A nanobody against an antibiotic biosynthesis monooxygenase from Rhodobacterales

The surface covered by this nanobody had two parts: a helical stretch rich in alanine, and a neighbouring strand bearing leucines and a glutamate. The target was an antibiotic biosynthesis monooxygenase from Rhodobacterales. Nothing was tested at the bench; every structure and every change in binding came from computation.

Target sequence: MIYLVAMHRAHPGCEGVLKQSLVALIAPTRAEAGCIRYELHEARGHPGRFLFYEVWETQAHLDAHAASAHLAAYNETSRDWIAATELLPLDFVA

Starting nanobody: QVQLVETGGGLVQAGGSLRLSCAASGRTSGINIYAWFRQAPGTEREFVALISWDGDTTYADSVKGRFVISRDNDKNMAYLQMNSLKSEDTAIYYCGAVQYTPSRRPGFYIMNQYWGQGTQVTVSS

The two are predicted to dock like this:
């Protein structure tokens, strides 16, 4: 089991278009082999600060997602709207 | 910041072999994954194979046992050995790479993807 969060922050004024682009990733990502959880949240009171909580069966499944065509298309489309994107790998505790 | 260039495509008879190469240049530190995808006319881009930094490999079912992915980290190269080629393997083959670099925040990473321009593989009967 592989656990991580992916955090995305929109440039001012790009909050809505980035949100739409992130939502569009959900269906194709959940259809990928080994995708256990793929959940999008927006920080309360901070429009444009988004978080994916992700759980993948194996590192190989996450690697395939990272190289996927739909993630590449998202990155190409959204790069001018994103101020920051960061990943935090997690260990399961409880 | 990373450029990928594919070579080794061409015309080959069914049952034959080809070896594709992918050369990475630029700021190549932190390339974790190399991948090959292919796209035939009128179809969506299809996953072929990937190789992780530690040598773990994953293959599409359609190519298992016929294709072998490998990498040479000293040369920043990835390879796709394609054996027992079939007409259905005809496509443009794209090399991809996924790079992880440390963020300014401790424990966080930045992920970057790169794609080459592709190389044509044509398998004749």
């Amino acid at each position: 089991m592989i656990y991580l969060v992916a955090m995305h922050r929109a440039h001012p004024g790009c909050e809505g278009v980035l949100k739409q682009s992130l939502v569009a990733l959900i269906a194709p990502t959940r259809a990928e082999a080994g995708c256990i959880r793929y959940e999008l949240h927006e920080a309360r009171g901070h429009p444009g600060r988004f978080l994916f909580y992700e759980v993948w069966e194996t590192q190989a499944h996450l690697d395939a997602h990272a190289a996927s065509a739909h993630l590449a298309a998202y990155n190409e489309t959204s790069r001018d709207w994103i101020a920051a994107t960061e990943l935090l790998p997690l260990d399961f505790v409880a | 910041q990373v450029q990928l260039v594919e070579t080794g495509g061409g015309l080959v008879q069914a049952g034959g072999s080809l070896r594709l190469s992918c050369a990475a240049s630029g700021r190549t530190s932190g390339i974790n994954i190399y991948a090959w995808f292919r796209q035939a006319p009128g179809t969506e881009r299809e996953f072929v194979a990937l190789i992780s930094w530690d040598g773990d490999t994953t293959y599409a079912d359609s190519v298992k046992g016929r294709f072998v992915i490998s990498r040479d980290n000293d040369k920043n190269m990835a390879y796709l050995q394609m054996n027992s080629l079939k007409s259905e393997d005809t496509a443009i083959y794209y090399c991809g790479a996924v790079q992880y670099t440390p963020s300014r925040r401790p424990g966080f990473y930045i992920m970057n993807q790169y794609w080459g321009q592709g190389t044509q593989v044509t398998v004749s009967s």

Residues are numbered sequentially along each chain, without an antibody scheme. At the outset, the binder's CDR1 and CDR2 met the helical stretch around target D63, while CDR3 ran along the strand from target E86 to P89. Each step added substitutions to the current lead, the best design up to that point.

1. We began with T58->S/M111->F. Binder T58 in CDR2 had no stable contact, and M111 in CDR3 rested on target L87. The predicted effect on binding was an improvement, and both substitutions were kept. F111 reached target A66 and L71 as well as L87, while S58 stayed free and binder S52 lost its hydrogen bond to target D63. The ring probably filled the hydrophobic space between helix and strand, though it was not tested alone.

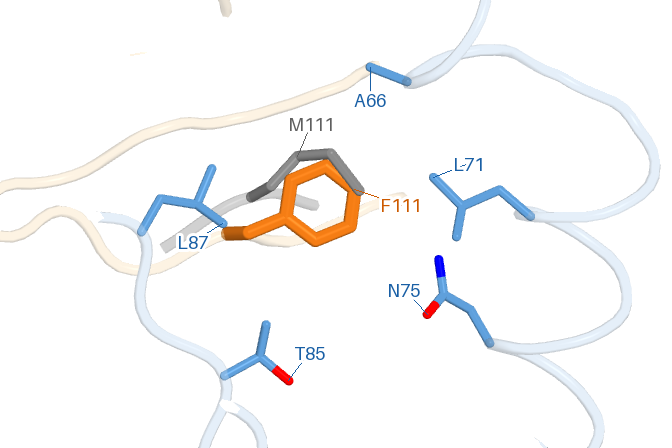
M111->F beside target A66, L71 and L87, with the old side chain gray, the new one orange and target residues blue. Only one of the repeated predictions is pictured each time, with dashes for its possible hydrogen bonds; some don't hold up in repeat predictions, and the text doesn't count them.

2. Next came D54->Y/V98->I. Binder D54 in CDR2 made no lasting contact, and V98 in CDR3 touched target A66. As a result of the pair, computed affinity decreased, and the current lead stood. I98 extended to target A67, and Y54 found no partner. These contacts did not explain the loss.

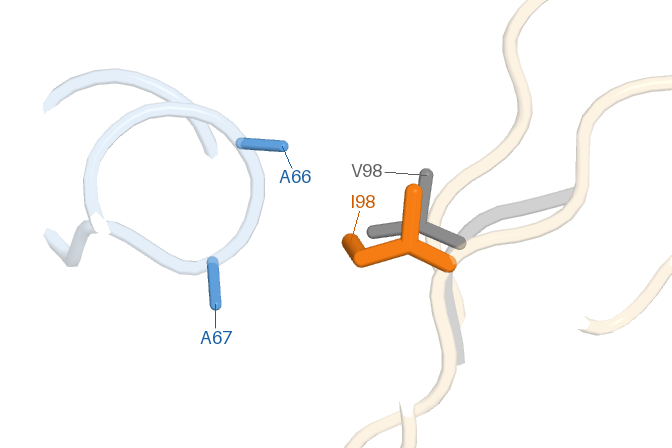
V98->I beside target A66 and A67.

3. This step was L50->I/Y100->E/R105->Y/F111->Y. In CDR2, L50 lay against target D63 and A64. In CDR3, Y100 touched target L87, R105 formed a salt bridge with E86, and F111 met A66, L71 and L87. The set was expected to weaken binding severely and was dropped. No reliable binding mode emerged. Removing the salt bridge or bringing polar groups toward L87 could each have been costly.

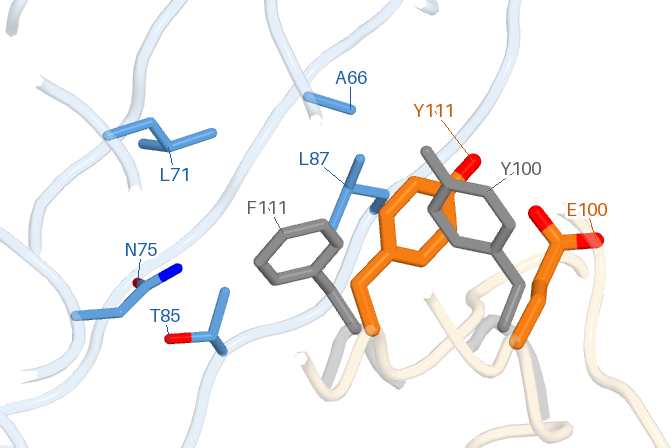
F111->Y and Y100->E near target A66, L71 and L87.

4. We then tried A35->L/V98->I. Binder A35 in CDR1 only grazed target A67, and V98 touched A66. The mutant was predicted to bind more avidly than the current lead and replaced it. L35 settled against A67, and I98 covered both alanines. Small target side chains leave room that longer aliphatic ones can fill, which may explain the gain. Since I98 had also appeared in step 2, the difference apparently lay in its companion.

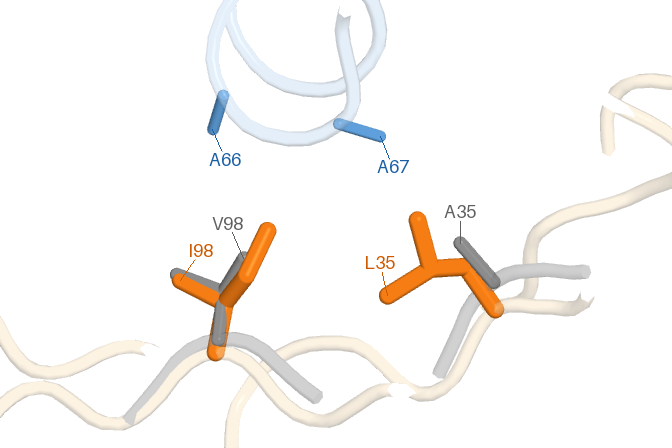
V98->I and A35->L beside target A66 and A67.

5. Next was L50->R/Y100->Q/G107->L/F111->L. Binder L50 touched target D63, and G107 in CDR3 skimmed L87 through P89. Y100 and F111 both leaned on L87, with F111 also making a backbone hydrogen bond to T85. With these substitutions, predicted engagement was badly impaired, so none was kept. The complex could not be modelled with confidence. Losing the aromatic rings around L87 was one plausible cause among several.

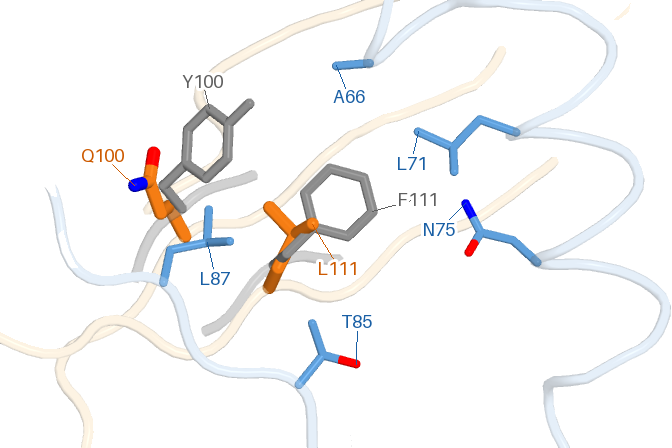
F111->L and Y100->Q near target T85 and L87.

6. Then came L50->I/G107->T/F108->L/I110->L. Binder L50 still met target D63. In CDR3, F108 lay on target M7 and L88, while G107 and I110 brushed the strand. The computed effect on binding was a large reduction, and the current lead stayed. The binder's placement was too uncertain to read contacts. Glycine permits backbone shapes that threonine resists, so the loop may have been strained.

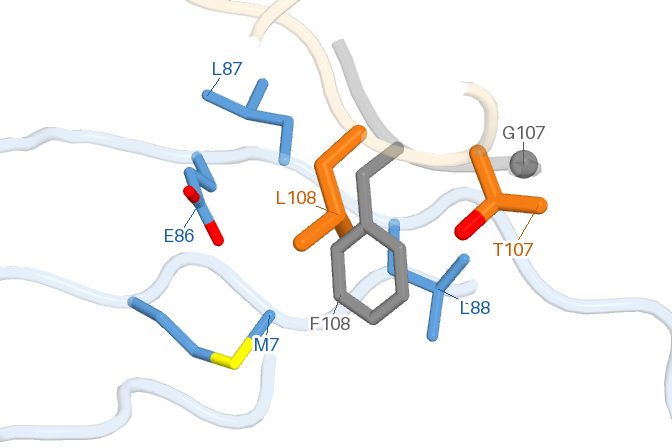
F108->L and G107->T near target M7, E86 and L88.

7. We moved to I98->T/R105->H/G107->A/I110->L. Binder I98 covered target A66 and A67, R105 paired with E86, and G107 and I110 made only glancing contact with the strand. Predicted affinity fell sharply as a result, and the set was discarded. Again no dependable complex appeared. A shorter, mostly uncharged histidine would struggle to replace arginine opposite E86, although this was also another variant lacking G107.

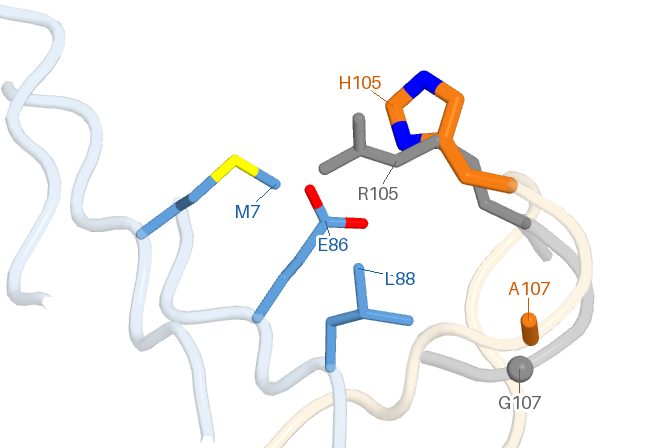
G107->A and R105->H near target M7, E86 and L88.

8. This step combined L35->I/S52->L/I98->V/F111->M. Binder L35 touched target A67, S52 in CDR2 grazed D63, I98 met A66 and A67, and F111 engaged T85 and L87. The combination was expected to weaken binding greatly and was not retained. I35 kept A67 and L52 reached D63, but V98 lost hold of the helix, and M111 kept L87 without the backbone bond to T85. Looser packing at 98 and 111, or a leucine against a charged group, may have contributed.

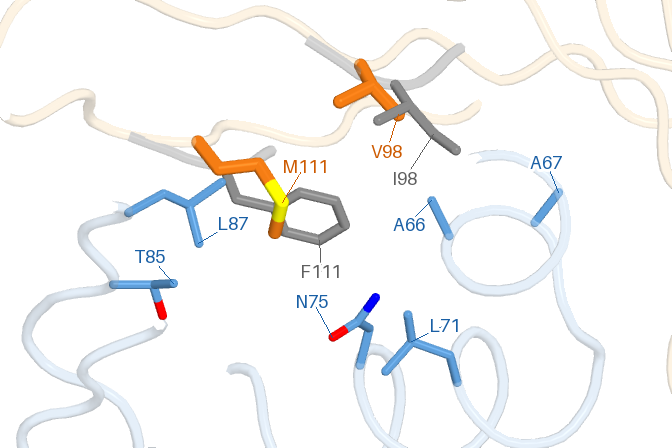
F111->M and I98->V near target A66, A67, T85 and L87.

9. Next came I33->Y/F108->Y. Binder I33 in CDR1 rested against target D63, and F108 against M7 and L88. The mutant was modelled as binding far less avidly than the current lead and was set aside. Y33 hydrogen-bonded to D63 and touched A66, Y108 kept the same partners, and framework R45 gained a salt bridge with target E76. However, binder I98 left both alanines, F37 left target A69, and binder D56 came near the like-charged D63. The larger residue at 33 may have shifted the binder on the helix.

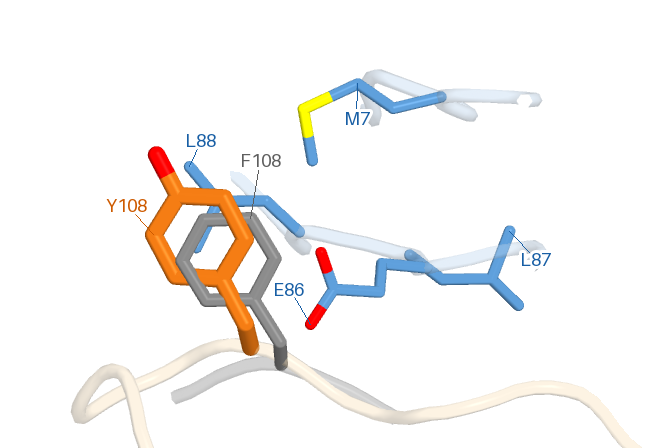
F108->Y beside target M7 and L88.

10. We then tried L50->S/W53->R/D56->S/Y109->W. In CDR2, L50 touched target D63, while W53 and D56 had no regular partners. In CDR3, Y109 made a backbone hydrogen bond with target L87 and lay on P89. With this set, predicted engagement was enhanced, and it became the current lead. The pose shifted: S50 hydrogen-bonded to the backbone of target A67, S56 met A64, W109 kept the tyrosine's contacts, and R53 stayed free. Binder I33 moved from D63 to A66, L35 from A67 to A72, and F37 from A69 to A73. Small, uncharged serines plausibly let the helix sit closer, but no substitution was isolated.

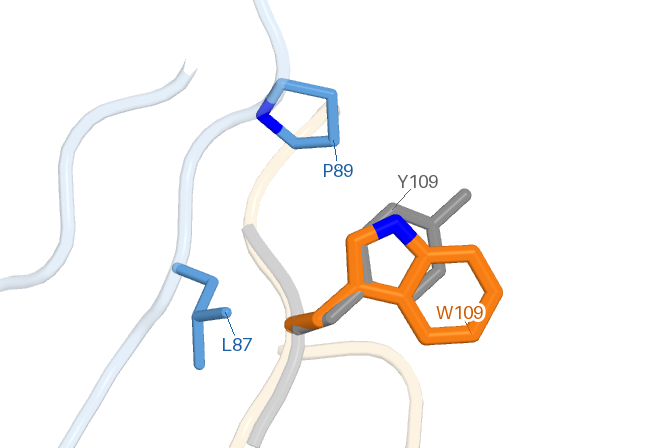
Y109->W beside target L87 and P89.

11. Next was I51->E/F108->P. Binder I51 in CDR2 had no persistent target contact, and F108 touched target M7 and L88. The predicted effect on binding was a reduction, leaving the current lead in place. E51 found no partner, while P108 kept both neighbours and added E86. Binder I98 gained target N75, but S56 left A64, and both S103 and R105 lost their bonds to E86. Proline may have bent the loop, or the new charge disturbed the nanobody's own packing.

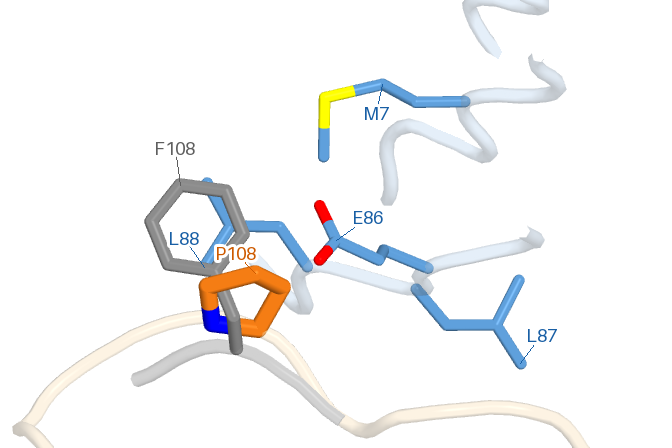
F108->P beside target M7, E86 and L88.

12. This step was I33->W alone, where the isoleucine lay on target A66 and A67. As a result, computed affinity dropped steeply, and the substitution was rejected. W33 added target D63, but binder L35, S56 and S58 lost their packing against A72, A64 and S68, respectively. As with tyrosine, a big ring here seemed to pry neighbouring residues off the target.

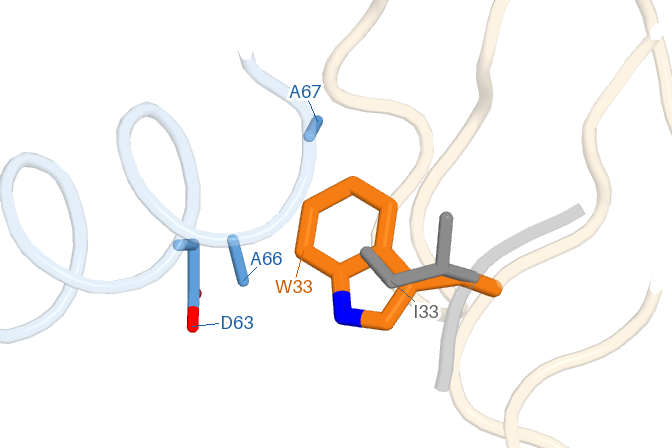
I33->W beside target D63, A66 and A67.

13. Then came L35->I/S56->G/S58->T/F108->L. Binder L35 touched target A72, S56 touched A64, and F108 met M7 and L88. S58 lay against S68 and hydrogen-bonded to the backbone of A67. The set was expected to weaken binding and was not carried forward. I35 kept A72 and T58 kept the hydrogen bond, but contacts with A64, S68 and M7 disappeared. Binder D54 also left target D63, and S103 lost its bond to E86. Several small losses probably added up.

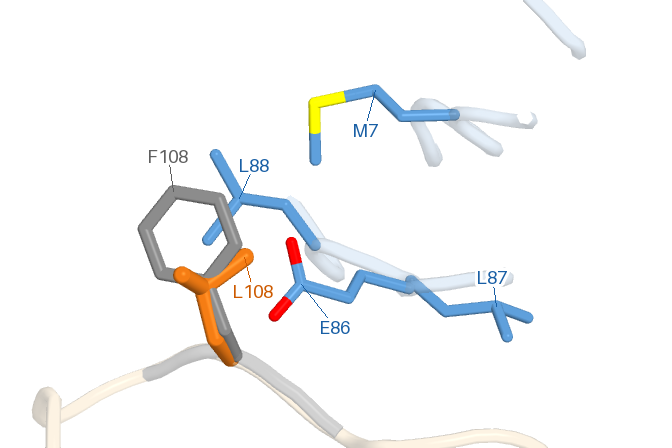
F108->L near target M7, E86 and L88.

14. We next tried F108->L/W109->Y. Binder F108 covered target M7 and L88, while W109 bonded to the backbone of L87 and rested on P89. The mutant was predicted to bind about as well as the current lead, which was retained. L108 traded M7 for E86, Y109 kept the tryptophan's contacts, and binder S103 lost its hydrogen bond to E86. Both positions thus appeared fairly tolerant, suggesting that L108 was not the main cause of the losses in steps 6 and 13.

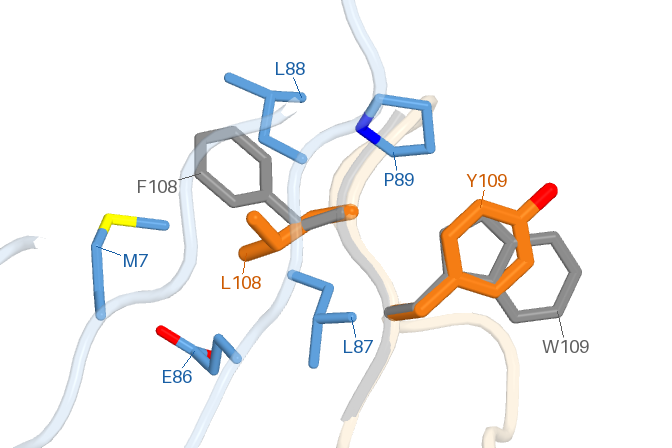
W109->Y and F108->L near target M7, E86, L88 and P89.

15. This step was D54->Y alone. Binder D54 now lay against target D63, placing negative charges side by side. With this substitution, predicted engagement was enhanced, and it joined the current lead. Y54 still touched D63, although binder S56 left target A64. Relief of charge repulsion was the likely reason. In step 2, before the pose shifted, position 54 had no such contact and so presumably little repulsion to relieve.

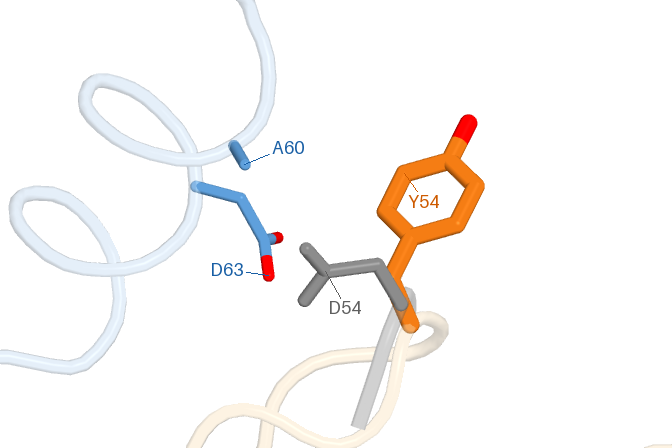
D54->Y beside target A60 and D63.

16. Next came S56->D/G107->N. Binder S56 skimmed target D63, A64 and A67, and G107 skimmed L87 through P89. The computed effect on binding was a reduction, and the pair was dropped. D56 rested on A64, while N107 remained at the fringe of the strand. Returning a negative charge to the vicinity of D63 may have hurt, as may losing glycine's flexibility.

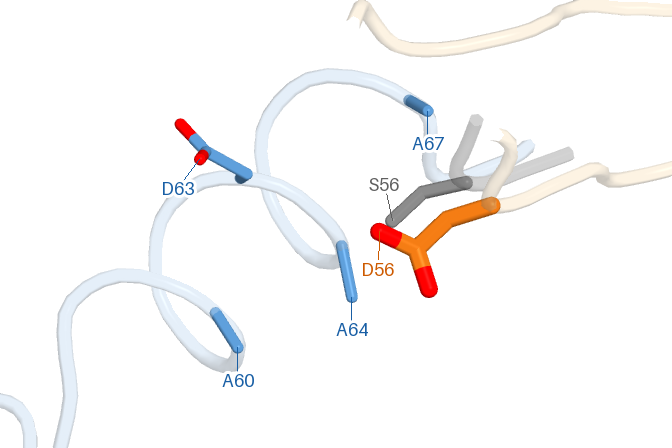
S56->D near target D63, A64 and A67.

The best design overall came from step 15 and carried A35->L/L50->S/W53->R/D54->Y/D56->S/T58->S/V98->I/Y109->W/M111->F. It was predicted to bind far better than the starting nanobody, with a confidently modelled interface.

Final nanobody: QVQLVETGGGLVQAGGSLRLSCAASGRTSGINIYLWFRQAPGTEREFVASISRYGSTSYADSVKGRFVISRDNDKNMAYLQMNSLKSEDTAIYYCGAIQYTPSRRPGFWIFNQYWGQGTQVTVSS

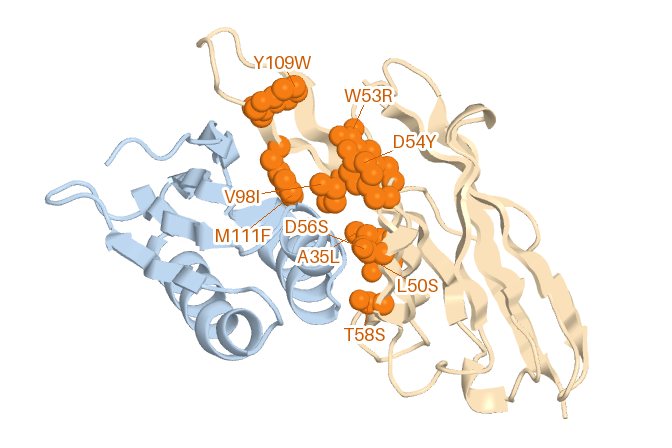
The final complex, with the target pale blue, the binder pale orange and side chains that differ from the start as orange spheres.

So what did this target want? Along the strand, the predictions favored backbone hydrogen bonds from binder 109 to target L87 and from 111 to T85, aromatic side chains at 100 and 111, and R105 opposite target E86. Leucine at 108 with tyrosine at 109 served about as well as phenylalanine with tryptophan. On the helical stretch, they favored aliphatic I33 and L35 against the target's alanines, serines at 50 and 58 bonding to the backbone of A67, and uncharged residues at 54 and 56 near D63. Binder F37, R45, F47, Q113 and W115 completed the cover from target A69 to R79.

The predictions argued against a large aromatic at binder 33 and against acidic residues near target D63. Every variant that replaced Y100, R105 or G107 also fared worse, but those changes always came with others, so the case for preserving each is less certain.